Client: How does a binder grip an exposed strand edge where small greasy patches lie among charged side chains? My target is a DUF4832 domain-containing protein from Vibrio.

Target sequence: MDWAIAQHASTLNLKSHVVPTQYRDLLDDALAQIGYRLRVDTLVHPAELTPGATMTVQALLVNEGNAPPYQHHYLAYRLVNEDEETAFFNVSTADVMRWLPGEHATSSSFTLPETIPTGHYYLELALVDRHAEAEVNLANEGLQASGWYRLSDVTIR

Starting minibinder: SRSLDQLGVTFEQDDGGYQRLRQVYRDEDSGEPFIISFSLPDPSALDRPELEAAFARRRRRIQKFPPEDREILLAVLDEVRERVLQ

Here is the predicted structure of the unmutated complex.
């Protein structure tokens, strides 16, 4: 069944204006199964920062699937302290709906608050919708209950 | 698979039989430390030609980065490759 849905979704069913509303959740699930599979392949970022500094994160993601995502989602970054409190959050301009199968490099720069406490932080990534909700899975380990992926860390000193 | 952690390189499990390989690298001019990480197939799961192909693929991917970052990224990748294949 899943294979048959995947085959038909790759051809015509995605473009039908006649898809009834009651089937949209099923169609969305089928698209996720045959669509995209995004992996964070490469990250480059400062290991240490001071409060108020600009943090630049270079990321390369690979879409190992057969299609780009069908909905607008954006690559977002956050810093979470060891008490699981978010101290900083930023949504980049990288809309993954344009990411055809293959490699996609992006650079994001953001300025930390001058009031950010010093200490150790986890660097977490997510694909967020227009409401900043982390709904899309990455093909990486490190998934937190929040829907964010803990992929690295930084020290603020 | 912890063979590279002695130089700041660590392995973390990743999805689909991948491992995230992380290294701290210092910019020689500024002295500022950076973290560079790659998602690589588990070396224990690949033969030598497959592993070489995985590294060659990453070298190609580095061309997607801004030119000013490529030299550092290639140097880190080559160091990682040398340690994995040694």
């Amino acid at each position: 069944m899943d294979w048959a849905i995947a085959q038909h979704a790759s051809t015509l069913n995605l473009k039908s204006h006649v898809v009834p509303t009651q089937y949209r959740d099923l169609l969305d699930d089928a698209l996720a199964q045959i669509g995209y599979r995004l992996r964070v392949d490469t990250l480059v970022h400062p290991a240490e920062l001071t409060p108020g500094a600009t943090m630049t994160v270079q990321a390369l993601l690979v879409n190992e699937g057969n299609a780009p995502p069908y909905q607008h989602h954006y690559l977002a970054y956050r810093l979470v302290n060891e008490d699981e409190e978010t101290a900083f959050f930023n949504v980049s301009t990288a809309d993954v709906m344009r990411w055809l199968p293959g490699e996609h490099a992006t650079s994001s720069s953001f300025t930390l608050p001058e009031t950010i406490p010093t200490g150790h932080y986890y660097l977490e990534l997510a694909l967020v919708d227009r409401h900043a909700e982390a709904e899309v899975n990455l093909a990486n380990e490190g998934l937190q209950a929040s829907g964010w992926y803990r992929l690295s860390d930084v020290t603020i000193r | 698979s912890r063979s590279l952690d002695q130089l700041g390189v660590t392995f973390e499990q990743d999805d689909g039989g991948y491992q995230r390989l992380r290294q701290v690298y210092r910019d020689e001019d500024s002295g500022e430390p950076f973290i560079i990480s790659f998602s690589l197939p588990d070396p224990s799961a690949l033969d030598r030609p497959e592993l070489e192909a995985a590294f060659a693929r990453r070298r190609r991917r580095i061309q997607k980065f801004p030119p000013e970052d490529r030299e550092i990224l290639l140097a880190v990748l080559d160091e990682v490759r040398e340690r994995v294949l040694q």

Consultant: It must pair with the backbone and cover the greasy patches without stranding charges. Here the binder's third strand runs along target residues D41 to A47, flanked by its other strands and its helices. Every structure and outcome here is computed, plausible but untested by experiment.

Client: The first trial is F38V+R58Y, in the third strand and first helix. What happens?

Consultant: It scores below the start. Binder F38 originally rests on target T42, and binder R58 forms a salt bridge with target D41. The variant cannot be placed reliably, so its contacts are unknown.

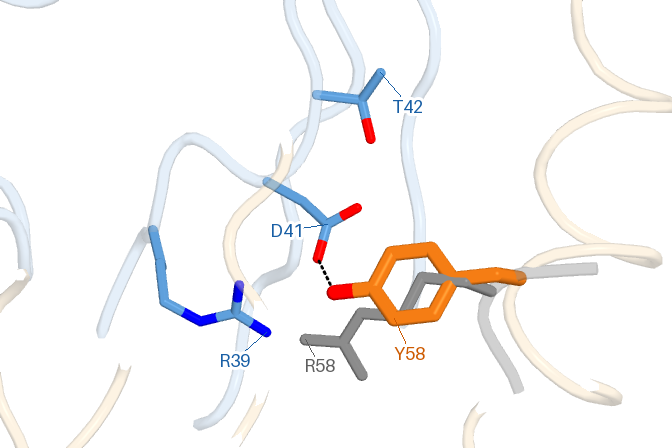
R58Y near target R39, D41 and T42, with the old side chain gray, the new one orange and target residues blue. In every panel, a dashed line is a polar contact in that particular model; the text goes by what most predictions agree on, which may be fewer bonds.

Client: And R22A+I36Q, in the second and third strands?

Consultant: Predicted binding is weaker than the start's. Binder R22 pairs with target D153, and binder I36 touches target V44. Losing either the charge or the greasy contact could hurt, but the new pose is too uncertain to tell.

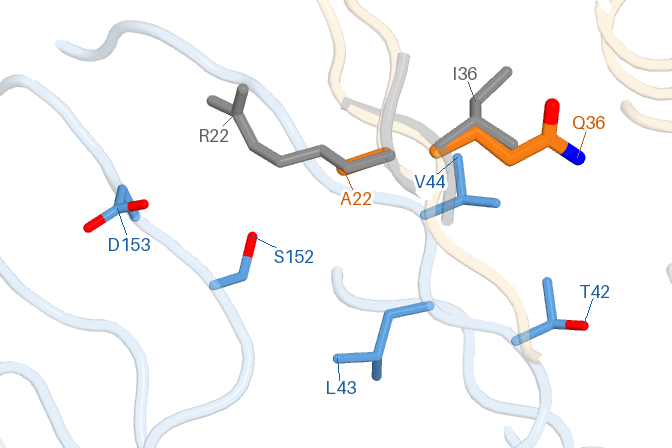
R22A+I36Q near target V44 and D153.

Client: What about I35S+F65M, in the third strand and the loop between the helices?

Consultant: A predicted gain, so both are carried forward. Binder S35 keeps the backbone hydrogen bond to target H45, trading contact with target A47 for a hydrogen bond to S152. Binder M65 covers target T42, Q58 and L60, as phenylalanine does, and also reaches A59. Either substitution could be responsible.

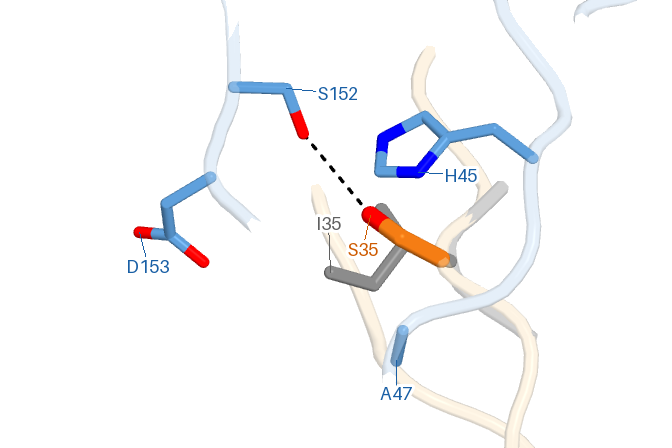
I35S near target H45, A47 and S152.

Client: What does M65I do in that loop?

Consultant: Predicted affinity decreases sharply against the best design so far. Isoleucine has no lasting hold on the patch methionine covers. Both are hydrophobic, so its shorter, branched shape is the likely problem.

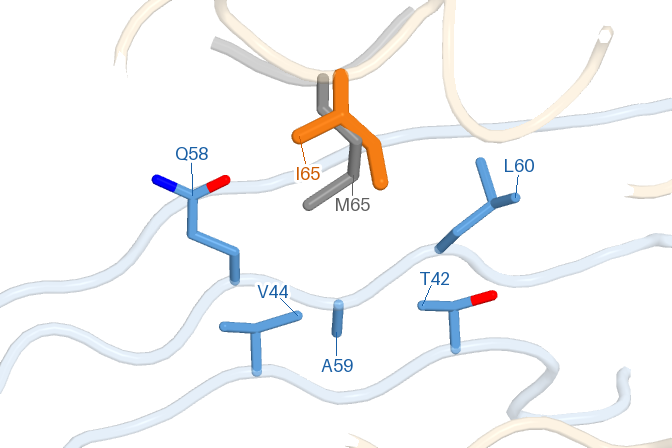
M65I near target T42, Q58, A59 and L60.

Client: And M65F+Q86G, which also changes the binder's C-terminus?

Consultant: It scores below the best design so far. Binder position 86 has no stable target contact either way, while phenylalanine misses target A59. That suggests flexible methionine fits better, though glycine may have its own effect.

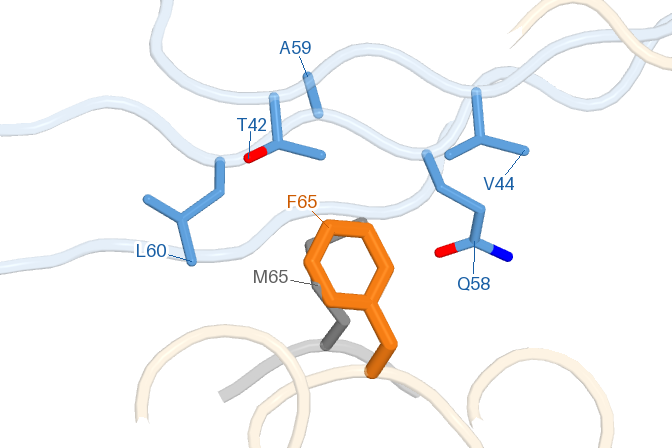
M65F near target T42, Q58, A59 and L60.

Client: How does E68A+D69E, in the second helix, fare?

Consultant: Predicted affinity is lower. Alanine loses binder E68's glancing contact with target Q58, which binder E69 still touches. Farther away, binder D14 loses its salt bridge to target R39 and hydrogen bond to N140, so the cost may be indirect.

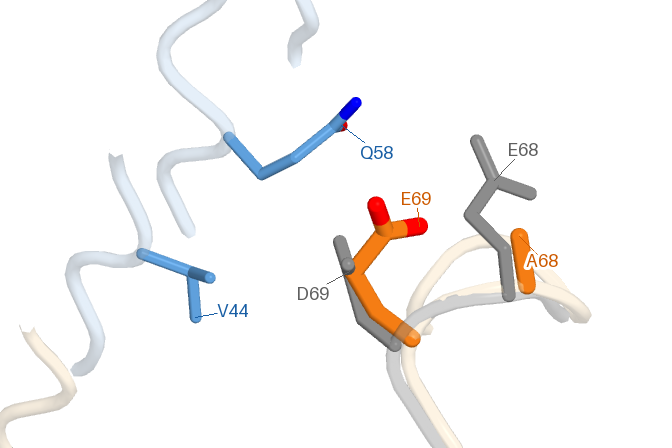
E68A+D69E near target V44 and Q58.

Client: What if the pairing is M65F+D69E?

Consultant: That is a predicted loss. Binder F65 again misses target A59, and the longer E69 only grazes target V44 and Q58, whereas aspartate sits against the latter. Both may loosen the fit.

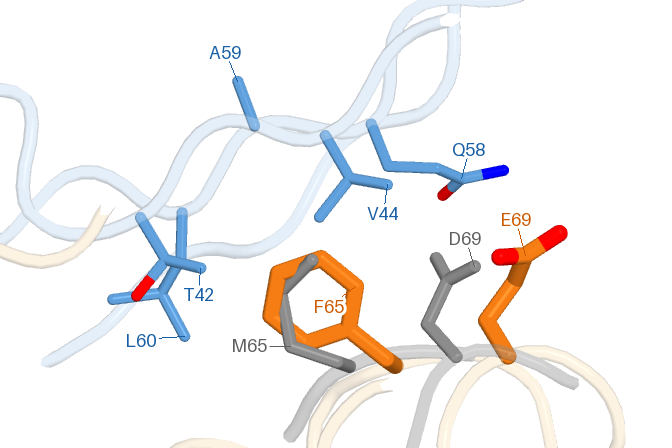
M65F+D69E near target V44, Q58 and A59.

Client: What about D14L, in the first strand?

Consultant: Predicted binding is weaker. Binder D14 pairs with target R39 and hydrogen-bonds to N140 and the backbone of E141. Leucine's side chain can do neither and just leans on target E141, while binder D15 loses its salt bridge to target R37. This spot appears to need a polar group.

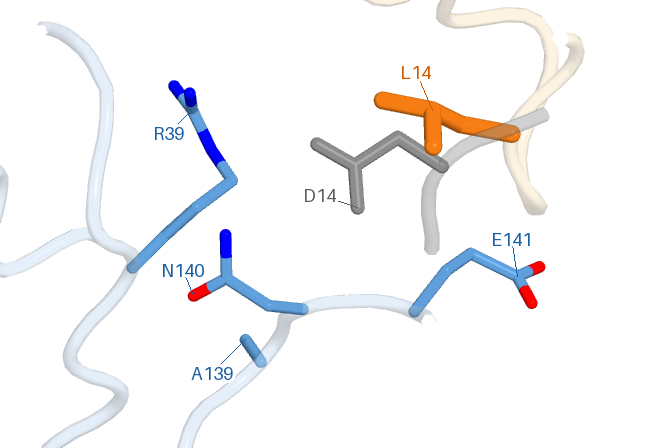
D14L near target R39, N140 and E141.

Client: And D15Y+R61Y, in the first strand and first helix?

Consultant: Predicted affinity increases, making this the best design so far. Binder Y15 gives up the salt bridge to target R37 but lies across A139, N140 and E141, removing a negative charge beside that glutamate. Binder Y61 replaces salt bridges to target D41 and E103 with packing against them, still covering L60 and V62. Broad rings and reduced repulsion plausibly help, but this trial cannot divide the credit.

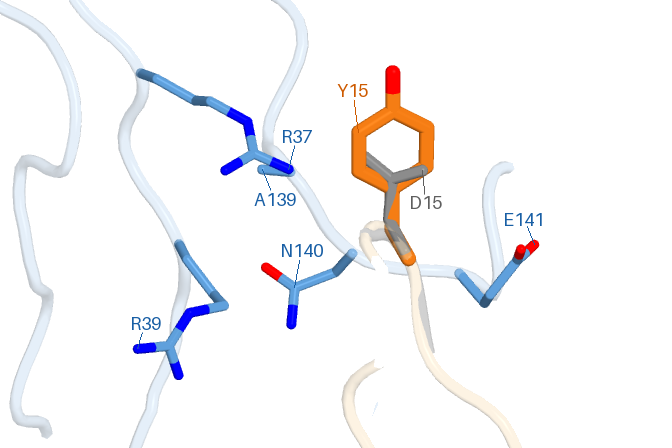
D15Y near target R37, A139, N140 and E141.

Client: What comes of R58Y+P66N, in the first helix and following loop?

Consultant: A predicted loss. Binder R58's salt bridge to target D41 and binder P66's contact with target Q58 disappear, and neither replacement settles on the target. Binder M65 also slips off target Q58 and L60. Binder R57 picks up target D41, apparently without making up the difference.

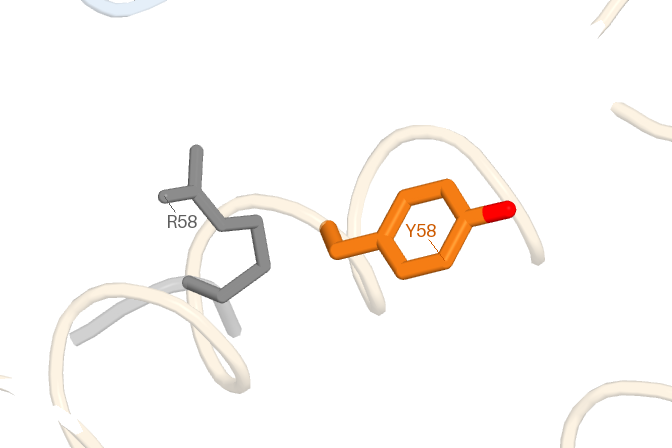
R58Y, with the old binder laid onto the new pose and no target residue near enough to draw.

Client: How about Y15P+S35V, in the first and third strands?

Consultant: It scores below the best design so far. Proline touches the same target residues as tyrosine, but is smaller and generally suits strands poorly. Valine keeps the backbone pairing and reaches target A47, but lacks the hydroxyl for target S152. Either could explain the result.

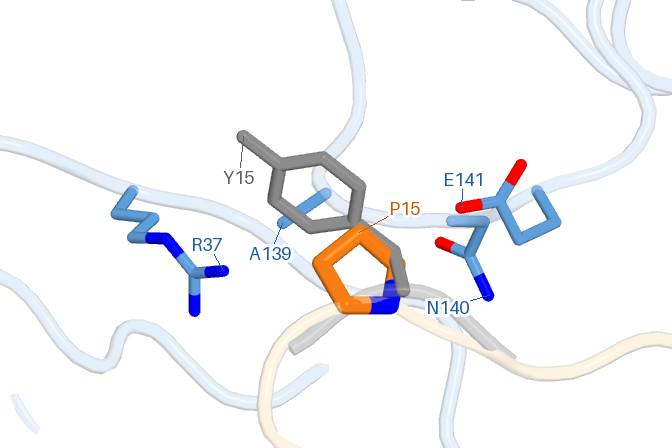
Y15P near target A139, N140 and E141.

Client: And R20N+M65F, in the second strand and the loop?

Consultant: Predicted affinity is lower. Binder R20 donates hydrogen bonds to the backbone of target V40 and D41, while the shorter asparagine merely brushes target L151. Phenylalanine again lacks the contact with target A59, so the cost may be shared.

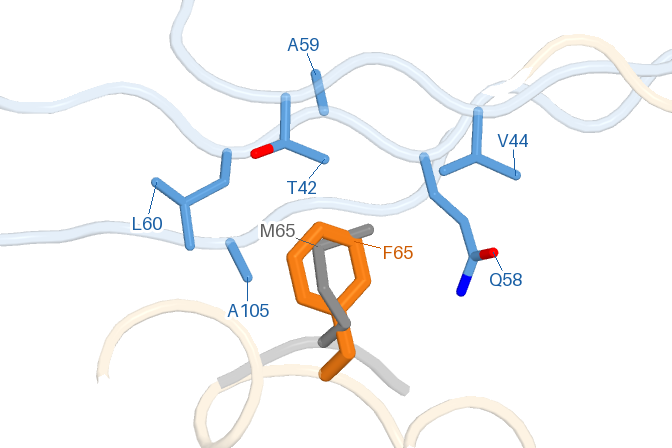
M65F near target T42, Q58, A59 and L60.

Client: What does R58Q do alone, in the first helix?

Consultant: Predicted binding is stronger, and the substitution is kept. A hydrogen bond to target D41 replaces the salt bridge, and binder F34 settles against target H45 and P46, although binder D69 leaves target Q58. Perhaps glutamine satisfies the aspartate while letting the strand seat better.

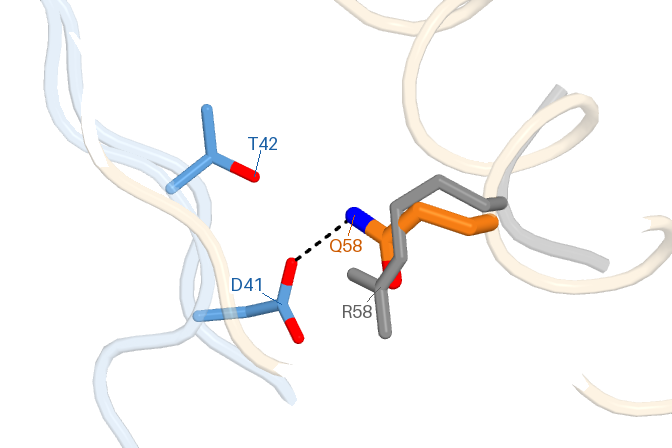
R58Q near target D41 and T42.

Client: And Y61R, restoring arginine in that helix?

Consultant: Predicted affinity is essentially unchanged, so tyrosine stays. Both cover target L60, V62 and E103. Arginine regains salt bridges to target D41 and E103 but approaches positive R39, which may offset them. This hints that D15Y drives the earlier paired gain.

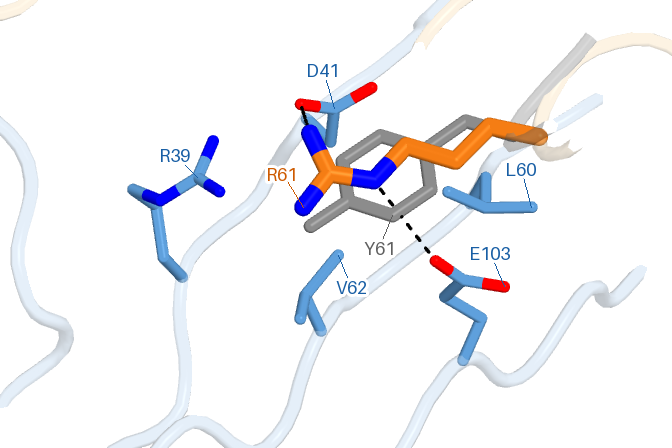
Y61R near target R39, D41, L60, V62 and E103.

Client: What about P33D+M65F, in the third strand and the loop?

Consultant: Predicted affinity decreases. Aspartate keeps the backbone hydrogen bond to target A47 but loses proline's snug contact with A47 and E48. Methionine and phenylalanine touch the same target residues here, so reaching target A59 cannot be a general explanation for preferring methionine.

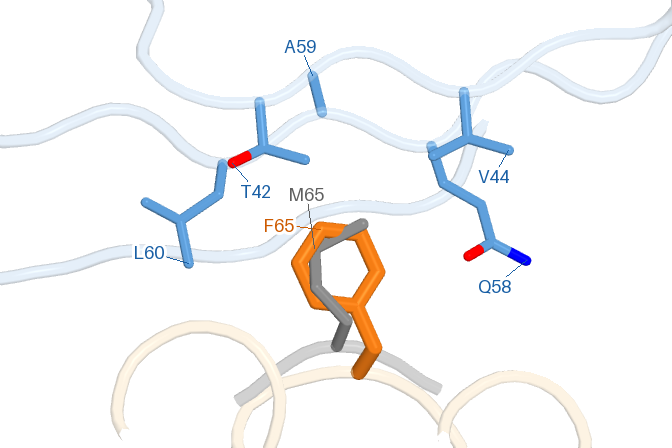
M65F near target T42, Q58 and L60.

Client: Which design is best overall?

Consultant: The one carrying D15Y+I35S+R58Q+R61Y+F65M. It scores far above the start, with a confidently predicted interface.

Its sequence: SRSLDQLGVTFEQDYGGYQRLRQVYRDEDSGEPFSISFSLPDPSALDRPELEAAFARQRRYIQKMPPEDREILLAVLDEVRERVLQ

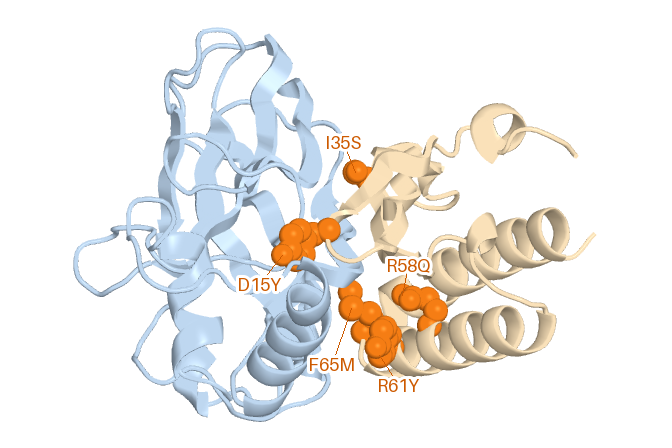
The final complex, with the target pale blue, the binder pale orange and side chains that differ from the start as orange spheres.

Client: So what does this target want from a binder?

Consultant: The predictions favor backbone pairing through binder positions 33, 35, 37 and 39, with proline at 33 and serine at 35. On the neighboring binder strands, they favor aspartate at 14 and tyrosine at 15 for the target loop around N140, and arginines at 20 and 22 for the target's backbone and D153. Binder position 58 does best with glutamine facing target D41, while binder position 61 accepts tyrosine or arginine. Binder position 65 suits flexible methionine against target T42, Q58 and L60.

The clearest things to avoid in the binder are isoleucine at 65 and leucine at 14. Tyrosine at 58, phenylalanine at 65 and glutamate at 69 also accompany predicted losses, but, like many of these preferences, that evidence comes only from paired substitutions.